# Substitutions in an antibody Fv against a molybdopterin synthase sulfur carrier subunit

The target was the sulfur carrier subunit of molybdopterin synthase from Corynebacterium. The site combined an apolar strand surface, a neighboring helix and the C-terminal tail.

Target sequence: MTEPSTTTGHTAPTATRTATLTFFASAAEAAGQPRTDVVVHDGDTYRDVLRRSAEGNDRLARIVDGSAVFAAGELVRDLDRPATVDQIDVLPPFAGG

Starting Fv: VH: QVQLVQSGAEVKKPGSSVKVSCKASGYTSRNYLINWVRQAPGQGLEYLGIIAVYYGETNYNEKFKGRVTITADKSTSTAYMELSSLRSEDTAVYYCARSSLFYEEIKRLGRVWGQGTMVTVSS VL: DVVMTQSPLSLPVTLGQPASISCRSSQSLVDLLGKNQLYWFQQRPGQSPRRLIYQASNRDSGVPDRFSGSGSGTDFTLKISRVEAEDVGVYYCMQGVRANKTFGQGTKLEIK

This is the structural model for those sequences.
């Protein structure tokens, strides 16, 4: 995302926005809801956003850690890249029957 | 109401491949999962793998990894299971079965199985 | 792989009498949410499998109330309170705690 400008000689303000995370299966149950909004700071990675979404919720954190992550329908292969997409889907391992 | 309709019976020679289709009629969504299970004559059920049809995400039974490929075409709501390097012990009825990424949908969706596809591998 | 062991493998039952099928797993089926990911399926002769019980104890819609599931962790039971002629078939337990599902060997229920 975004943005930052190339500016001469000074630090640009940190930009923030909101990403919507959609949780499936056990992640939705652990979160208590199928969707949550997470503040995204300039320079955040997908890992940062995912970790923030699970703050204070150990069950959700463990489930998210094992989940496949999609940004606007595309698999995020490297969670340490910048989080530039506002629509994130979290698919836990295929449990259930 | 969703139904799963599978492709017809196949007779194959050892060493060849087979590709079985499983088409969902009716409602589909990004929650839609297709499981593949087989049953050799007179034997129990054996899991092959799963695909999230909208996302393309898969998981395979390690026993079949390298020989089984599960794919999907979300525009036609169809999943495919391809098994290569066929052997006589691969003779079985192959089933697809729907499940969901949402546990709340388990009641409604977990009862849907395809009619089965007999695959016979013989010389 | 999670090994699922059913007993008995053959279950002749007098019509109207109860039946009980045991399923034991090689490791706990309790997931991170505390749910038992154990499923029971029925396969009538010549038919596709049908799910009866999800998450150890919940009956699917349309399943008669004479079917009940119980158990937790590694030890589970399917009970039929009064066996009917239509209950003839093979019953399978399945674990759903892992992505790679595994089934028990099956229990063939017959009317004697």

The prefixes H: and L: mark the binder's heavy and light chains, each numbered sequentially; unprefixed residues belong to the target. All structures and binding effects were computed and would need experimental confirmation.

## Isoleucine in place of H:Tyr55

In CDR-H2, H:Tyr55 lay against Phe24, Phe70 and Leu91 and hydrogen-bonded to Asp89. Following substitution with isoleucine, predicted binding was greatly reduced. No reliable pose emerged, but isoleucine lacks the ring and hydroxyl that probably anchored this position.

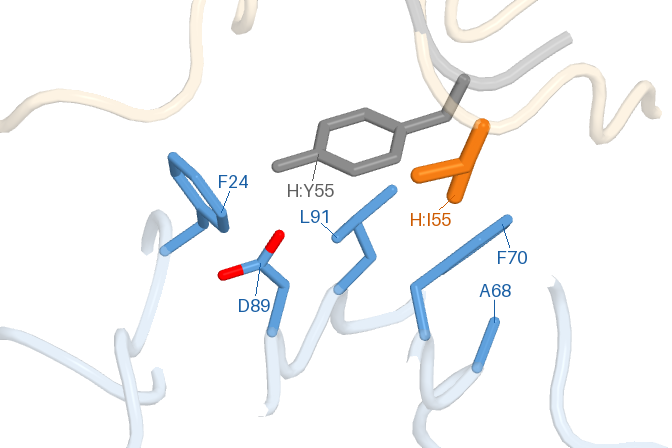
Isoleucine in place of H:Tyr55, overlaid on the earlier pose near Phe24, Phe70 and Asp89 (old side chain gray, new orange, target blue). Here and below, any dashes link polar atoms that lie close in one sampled model; some don't hold up in repeat predictions, and the text doesn't count them.

## Isoleucine in place of H:Leu101

H:Leu101, in CDR-H3, touched Phe24, Leu91 and Phe94 and shared a backbone hydrogen bond with Ala25. The isoleucine variant's predicted affinity sank below that of the starting design. Its placement was uncertain; branching nearer the backbone may have fitted this apolar patch poorly.

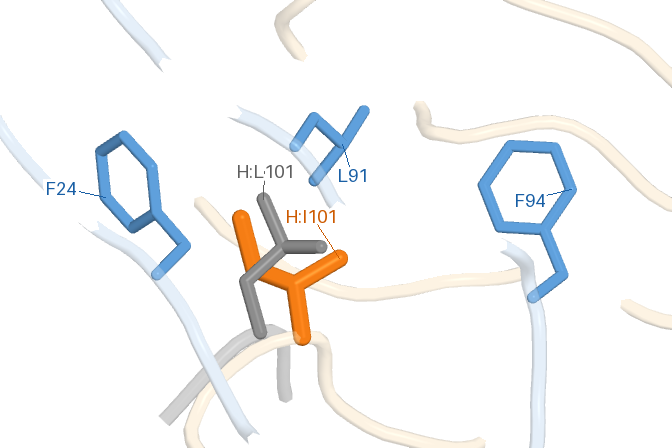
Isoleucine in place of H:Leu101, beside Phe24, Leu91 and Phe94.

## Isoleucine in place of H:Arg30 and phenylalanine in place of L:Ala99

H:Arg30 (CDR-H1) formed a salt bridge with Asp89, and L:Ala99 (CDR-L3) touched Phe94. Computed binding with both substitutions worsened sharply. The complex could not be modelled confidently, and either lost charge or added bulk could have been responsible.

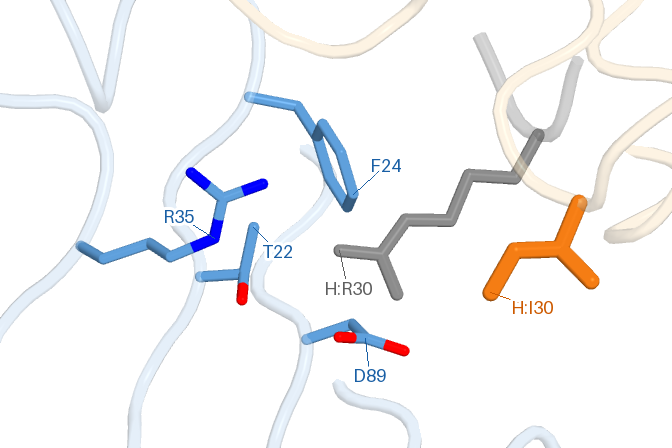
Isoleucine in place of H:Arg30, near Phe24 and Asp89.

## Histidine in place of L:Lys35

L:Lys35, in CDR-L1, formed a salt bridge with Glu29. In predicted binding, histidine was an improvement over the starting design and was carried forward. It both hydrogen-bonded to Glu29 and rested against it, suggesting that a compact polar ring suited this helix better than a flexible cation.

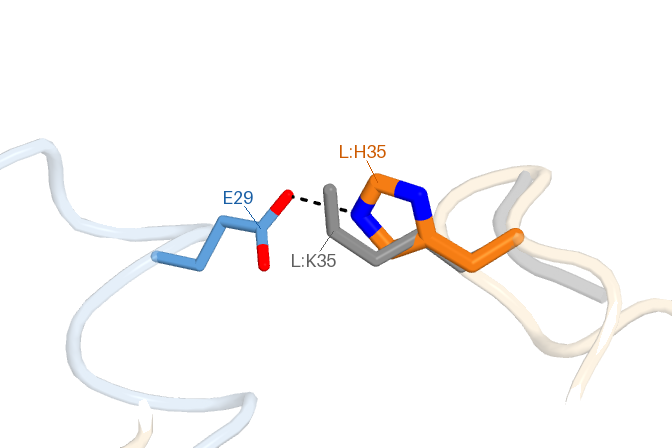
Histidine in place of L:Lys35, beside Glu29.

## Tryptophan in place of H:Leu101 and leucine in place of L:Gln37

H:Leu101 contacted Phe24 and Leu91, while L:Gln37 (CDR-L1) grazed Gly96. Swapping in tryptophan and leucine was predicted to leave a weaker binder. Tryptophan added packing against Ala25 and Phe94, and leucine only brushed the tail. These contacts did not explain the decline.

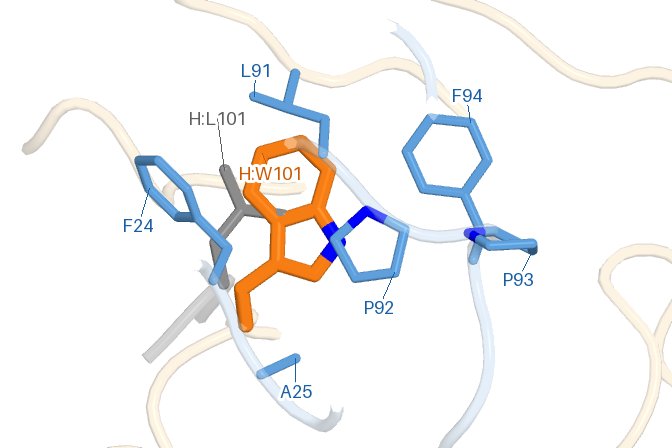
Tryptophan in place of H:Leu101, near Phe24, Ala25, Leu91 and Phe94.

## Arginine in place of H:Leu101 and lysine in place of L:Ala99

H:Leu101 faced Phe24 and Leu91, and L:Ala99 faced Phe94. Following both substitutions, modelled binding was severely reduced. No dependable pose resulted; burying positive charge against apolar residues was plausibly costly at either position.

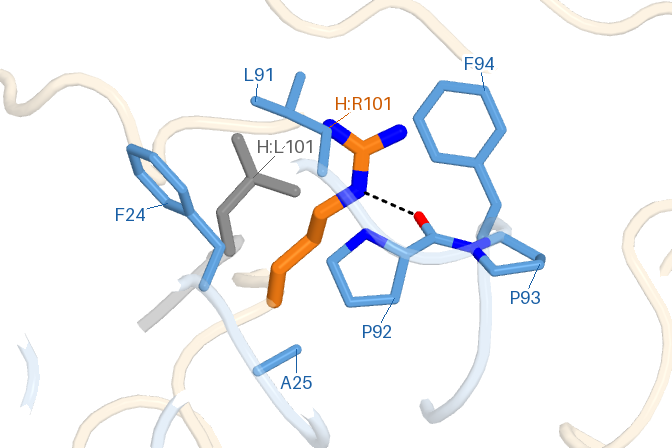
Arginine in place of H:Leu101, near Phe24, Leu91 and Phe94.

## Alanine in place of H:Leu33 and tyrosine in place of H:Glu57

H:Leu33 (CDR-H1) touched Phe94, and H:Glu57 (CDR-H2) touched Phe70 and Phe94. This variant's predicted affinity rose above that of the best design so far, and both substitutions were kept.

H:Tyr57 additionally reached Ala68 and Leu75, while H:Ala33 scarcely met Phe94. Elsewhere, H:Asn31 gained contact with Phe24 and H:Arg30 lost its salt bridge. An aromatic ring probably suited this apolar surface better than a carboxylate, although neither substitution was tested alone.

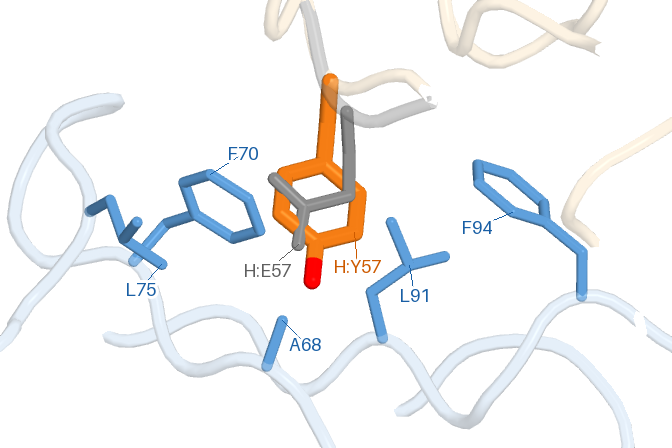
Tyrosine in place of H:Glu57, near Ala68, Phe70, Leu75 and Phe94.

## Methionine in place of H:Leu101 and tryptophan in place of L:Ala99

H:Leu101 rested on Phe24 and Leu91; L:Ala99 met Phe94 through packing and a backbone hydrogen bond. In computed binding, the pair was a large step backward. Both new residues preserved those contacts, but H:Tyr57 lost Leu75 and L:Met94 lost Gly97. Bulk beside the tail may have disturbed the fit, though methionine could also have contributed.

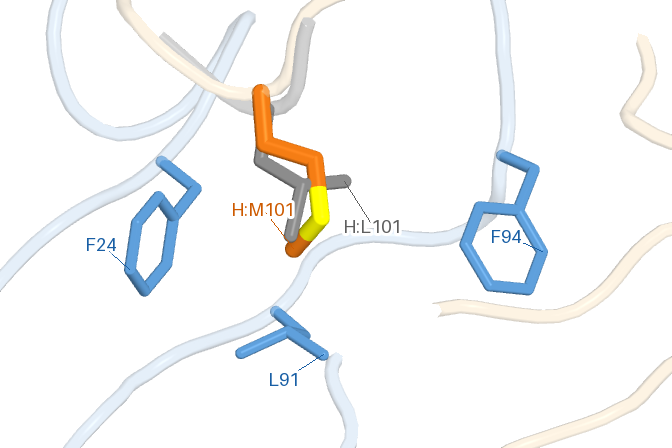
Methionine in place of H:Leu101, beside Phe24, Leu91 and Phe94.

## Aspartate in place of H:Asn59 and tyrosine in place of L:Leu33

H:Asn59 (CDR-H2) touched Phe94, while L:Leu33 (CDR-L1) nestled among the helical residues Ser26, Glu29, Ala30, Arg59 and Ile63. Swapping in aspartate and tyrosine was predicted to leave a much weaker binder.

Tyrosine hydrogen-bonded to the Ser26 backbone but lost Ile63, and L:His35 lost its hydrogen bond to Glu29. Aspartate stayed against Phe94. An oversized ring, charge beside an apolar residue, or both may have been to blame.

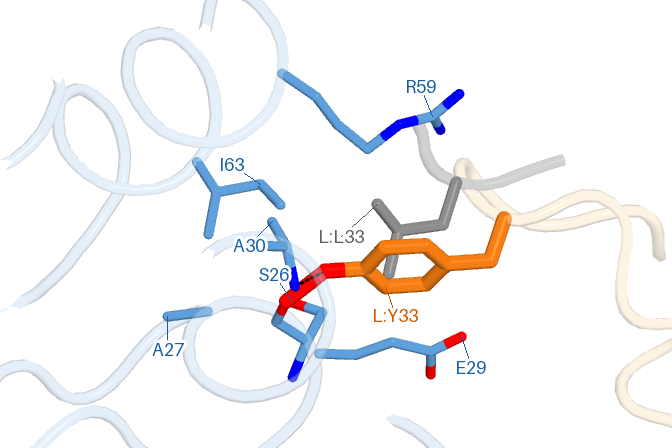
Tyrosine in place of L:Leu33, near Ser26, Glu29, Arg59 and Ile63.

## Arginine in place of L:Tyr39

L:Tyr39, in CDR-L1, lay against Gly96 and Gly97. Following substitution with arginine, predicted binding was essentially unaltered, and tyrosine was retained. Arginine only skimmed both glycines, and other tail contacts lapsed; attraction to the terminal carboxylate may have compensated.

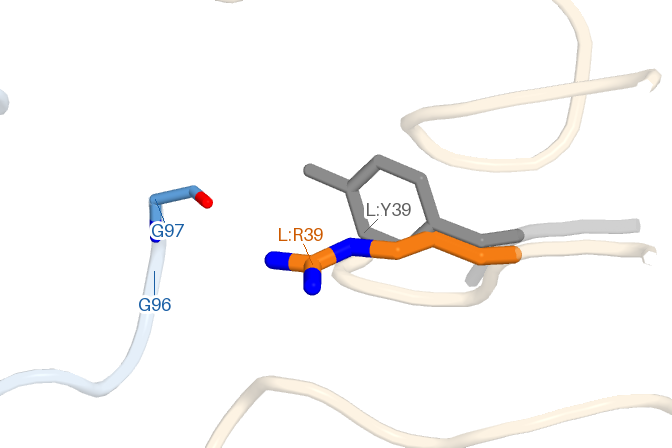
Arginine in place of L:Tyr39, near Gly96 and Gly97.

## Phenylalanine in place of L:Leu33

L:Leu33 spanned the helical patch that included Glu29 and Ile63. The phenylalanine variant's computed affinity fell below that of the best design so far. The ring kept leucine's partners, but L:His35 lost its packing against Glu29 and H:Tyr57 lost Leu75. As with tyrosine, aromatic bulk may have unsettled neighboring contacts.

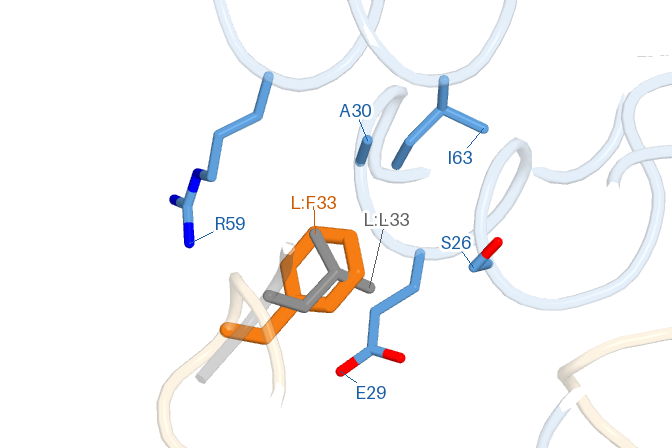
Phenylalanine in place of L:Leu33, among Ser26, Glu29, Ala30, Arg59 and Ile63.

## Leucine in place of L:Lys101

L:Lys101, in CDR-L3, hydrogen-bonded to the Phe94 backbone. Modelled binding with leucine worsened. Leucine made no lasting target contact, and new tail hydrogen bonds from H:Arg108 and L:Val97 apparently did not offset the missing donor and packing lost elsewhere.

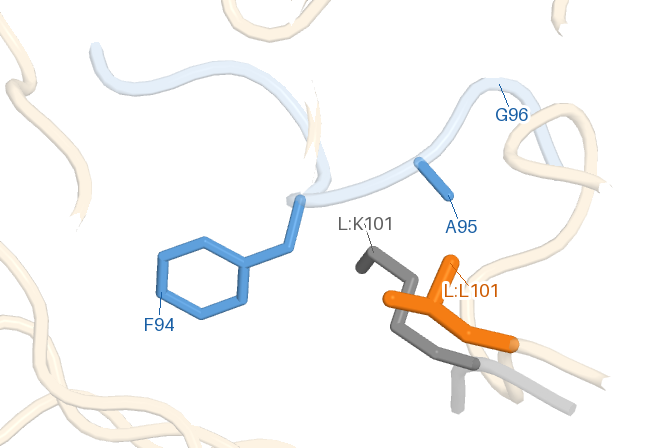
Leucine in place of L:Lys101, near Phe94, Ala95 and Gly96.

## Asparagine in place of L:Leu32

L:Leu32, in CDR-L1, contacted Arg62 and Ile63. In predicted binding, asparagine was neither a gain nor a loss and was not adopted. It merely brushed Arg59 and Arg62, suggesting that leucine's packing here contributed little.

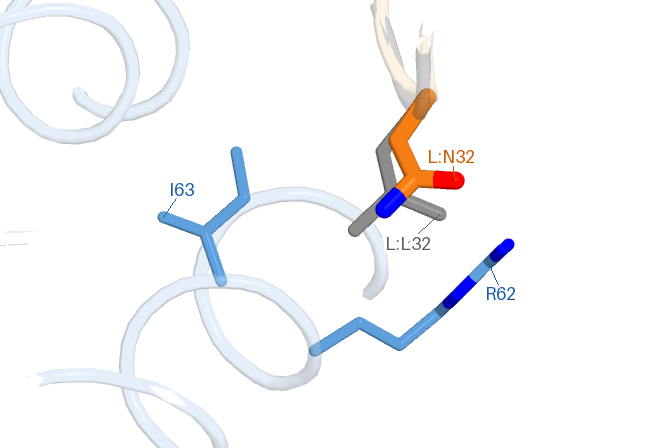
Asparagine in place of L:Leu32, near Arg62 and Ile63.

## Asparagine in place of H:Tyr103 and tyrosine in place of L:Gln37

H:Tyr103 (CDR-H3) lay against Ala25 and Glu29, hydrogen-bonding to the latter; L:Gln37 grazed Gly96. Swapping in asparagine and tyrosine was expected to leave a weaker binder. H:Asn103 hardly reached Ala25, L:Tyr37 settled against Gly96, and the pose shifted. Lost helix contacts may have outweighed the added tail contact.

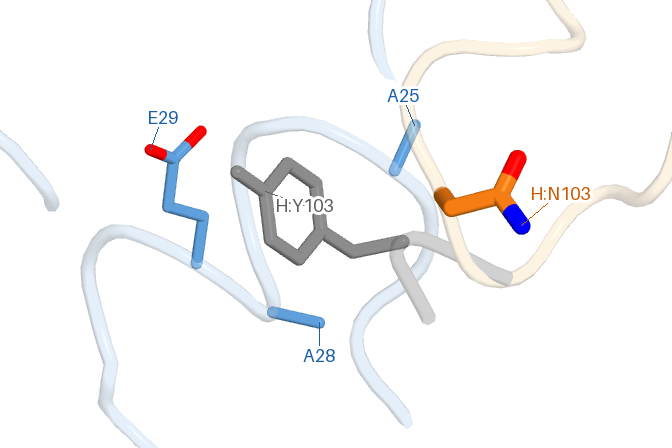
Asparagine in place of H:Tyr103, near Ala25, Ala28 and Glu29.

## Threonine in place of H:Ser99

H:Ser99, in CDR-H3, had no persistent target contact. Following substitution with threonine, predicted binding was enhanced, and the change was kept. Threonine had none either, while H:Tyr57 gained Leu91 and L:Leu32 lost Ile63. Direct contacts offered no explanation; the extra methyl may have steadied the loop.

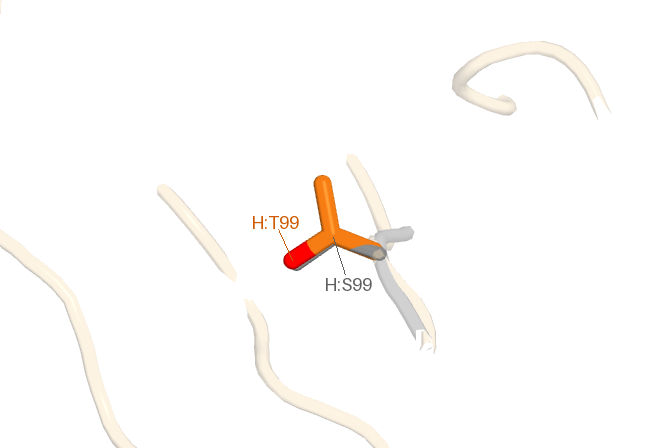
Threonine in place of H:Ser99, with no target residue close enough to show.

## Histidine in place of H:Asn31

H:Asn31, in CDR-H1, touched Phe24. The histidine variant's predicted affinity stayed about level with the best design so far, so asparagine remained. Histidine also met Phe24, suggesting that either side chain sufficed.

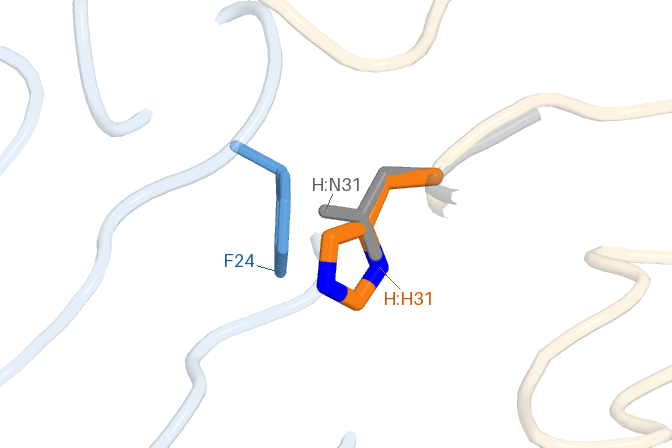
Histidine in place of H:Asn31, beside Phe24.

## The final design and what the target favored

The best design overall carried alanine in place of H:Leu33, tyrosine in place of H:Glu57, threonine in place of H:Ser99 and histidine in place of L:Lys35. Its interface was modelled confidently, and its predicted binding far exceeded that of the starting design.

Final Fv: VH: QVQLVQSGAEVKKPGSSVKVSCKASGYTSRNYAINWVRQAPGQGLEYLGIIAVYYGYTNYNEKFKGRVTITADKSTSTAYMELSSLRSEDTAVYYCARTSLFYEEIKRLGRVWGQGTMVTVSS VL: DVVMTQSPLSLPVTLGQPASISCRSSQSLVDLLGHNQLYWFQQRPGQSPRRLIYQASNRDSGVPDRFSGSGSGTDFTLKISRVEAEDVGVYYCMQGVRANKTFGQGTKLEIK

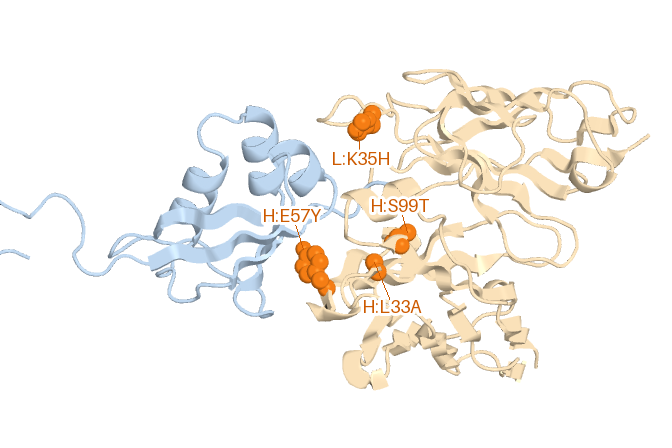
The final complex, with the target pale blue, the binder pale orange and the substituted side chains as orange spheres.

On the apolar surface formed by Phe24, Phe70, Leu91 and Phe94, the predictions favored aromatic and aliphatic side chains: H:Tyr55 with its hydrogen bond to Asp89, H:Leu101, and H:Tyr57 together with the small H:Ala33. At the helices, they favored aliphatic L:Leu33 and polar rings beside Glu29, namely L:His35 and probably H:Tyr103. They also preferred a donor to the tail backbone, L:Lys101, and H:Thr99 away from direct contact. L:Leu32, L:Tyr39 and H:Asn31 each tolerated the one alternative tried.

The predictions disfavored isoleucine in place of H:Tyr55 or H:Leu101, aromatic rings in place of L:Leu33, and apolar leucine in place of L:Lys101. Every design that enlarged L:Ala99 fared far worse, though always alongside another substitution, so a small residue remained the safer choice there.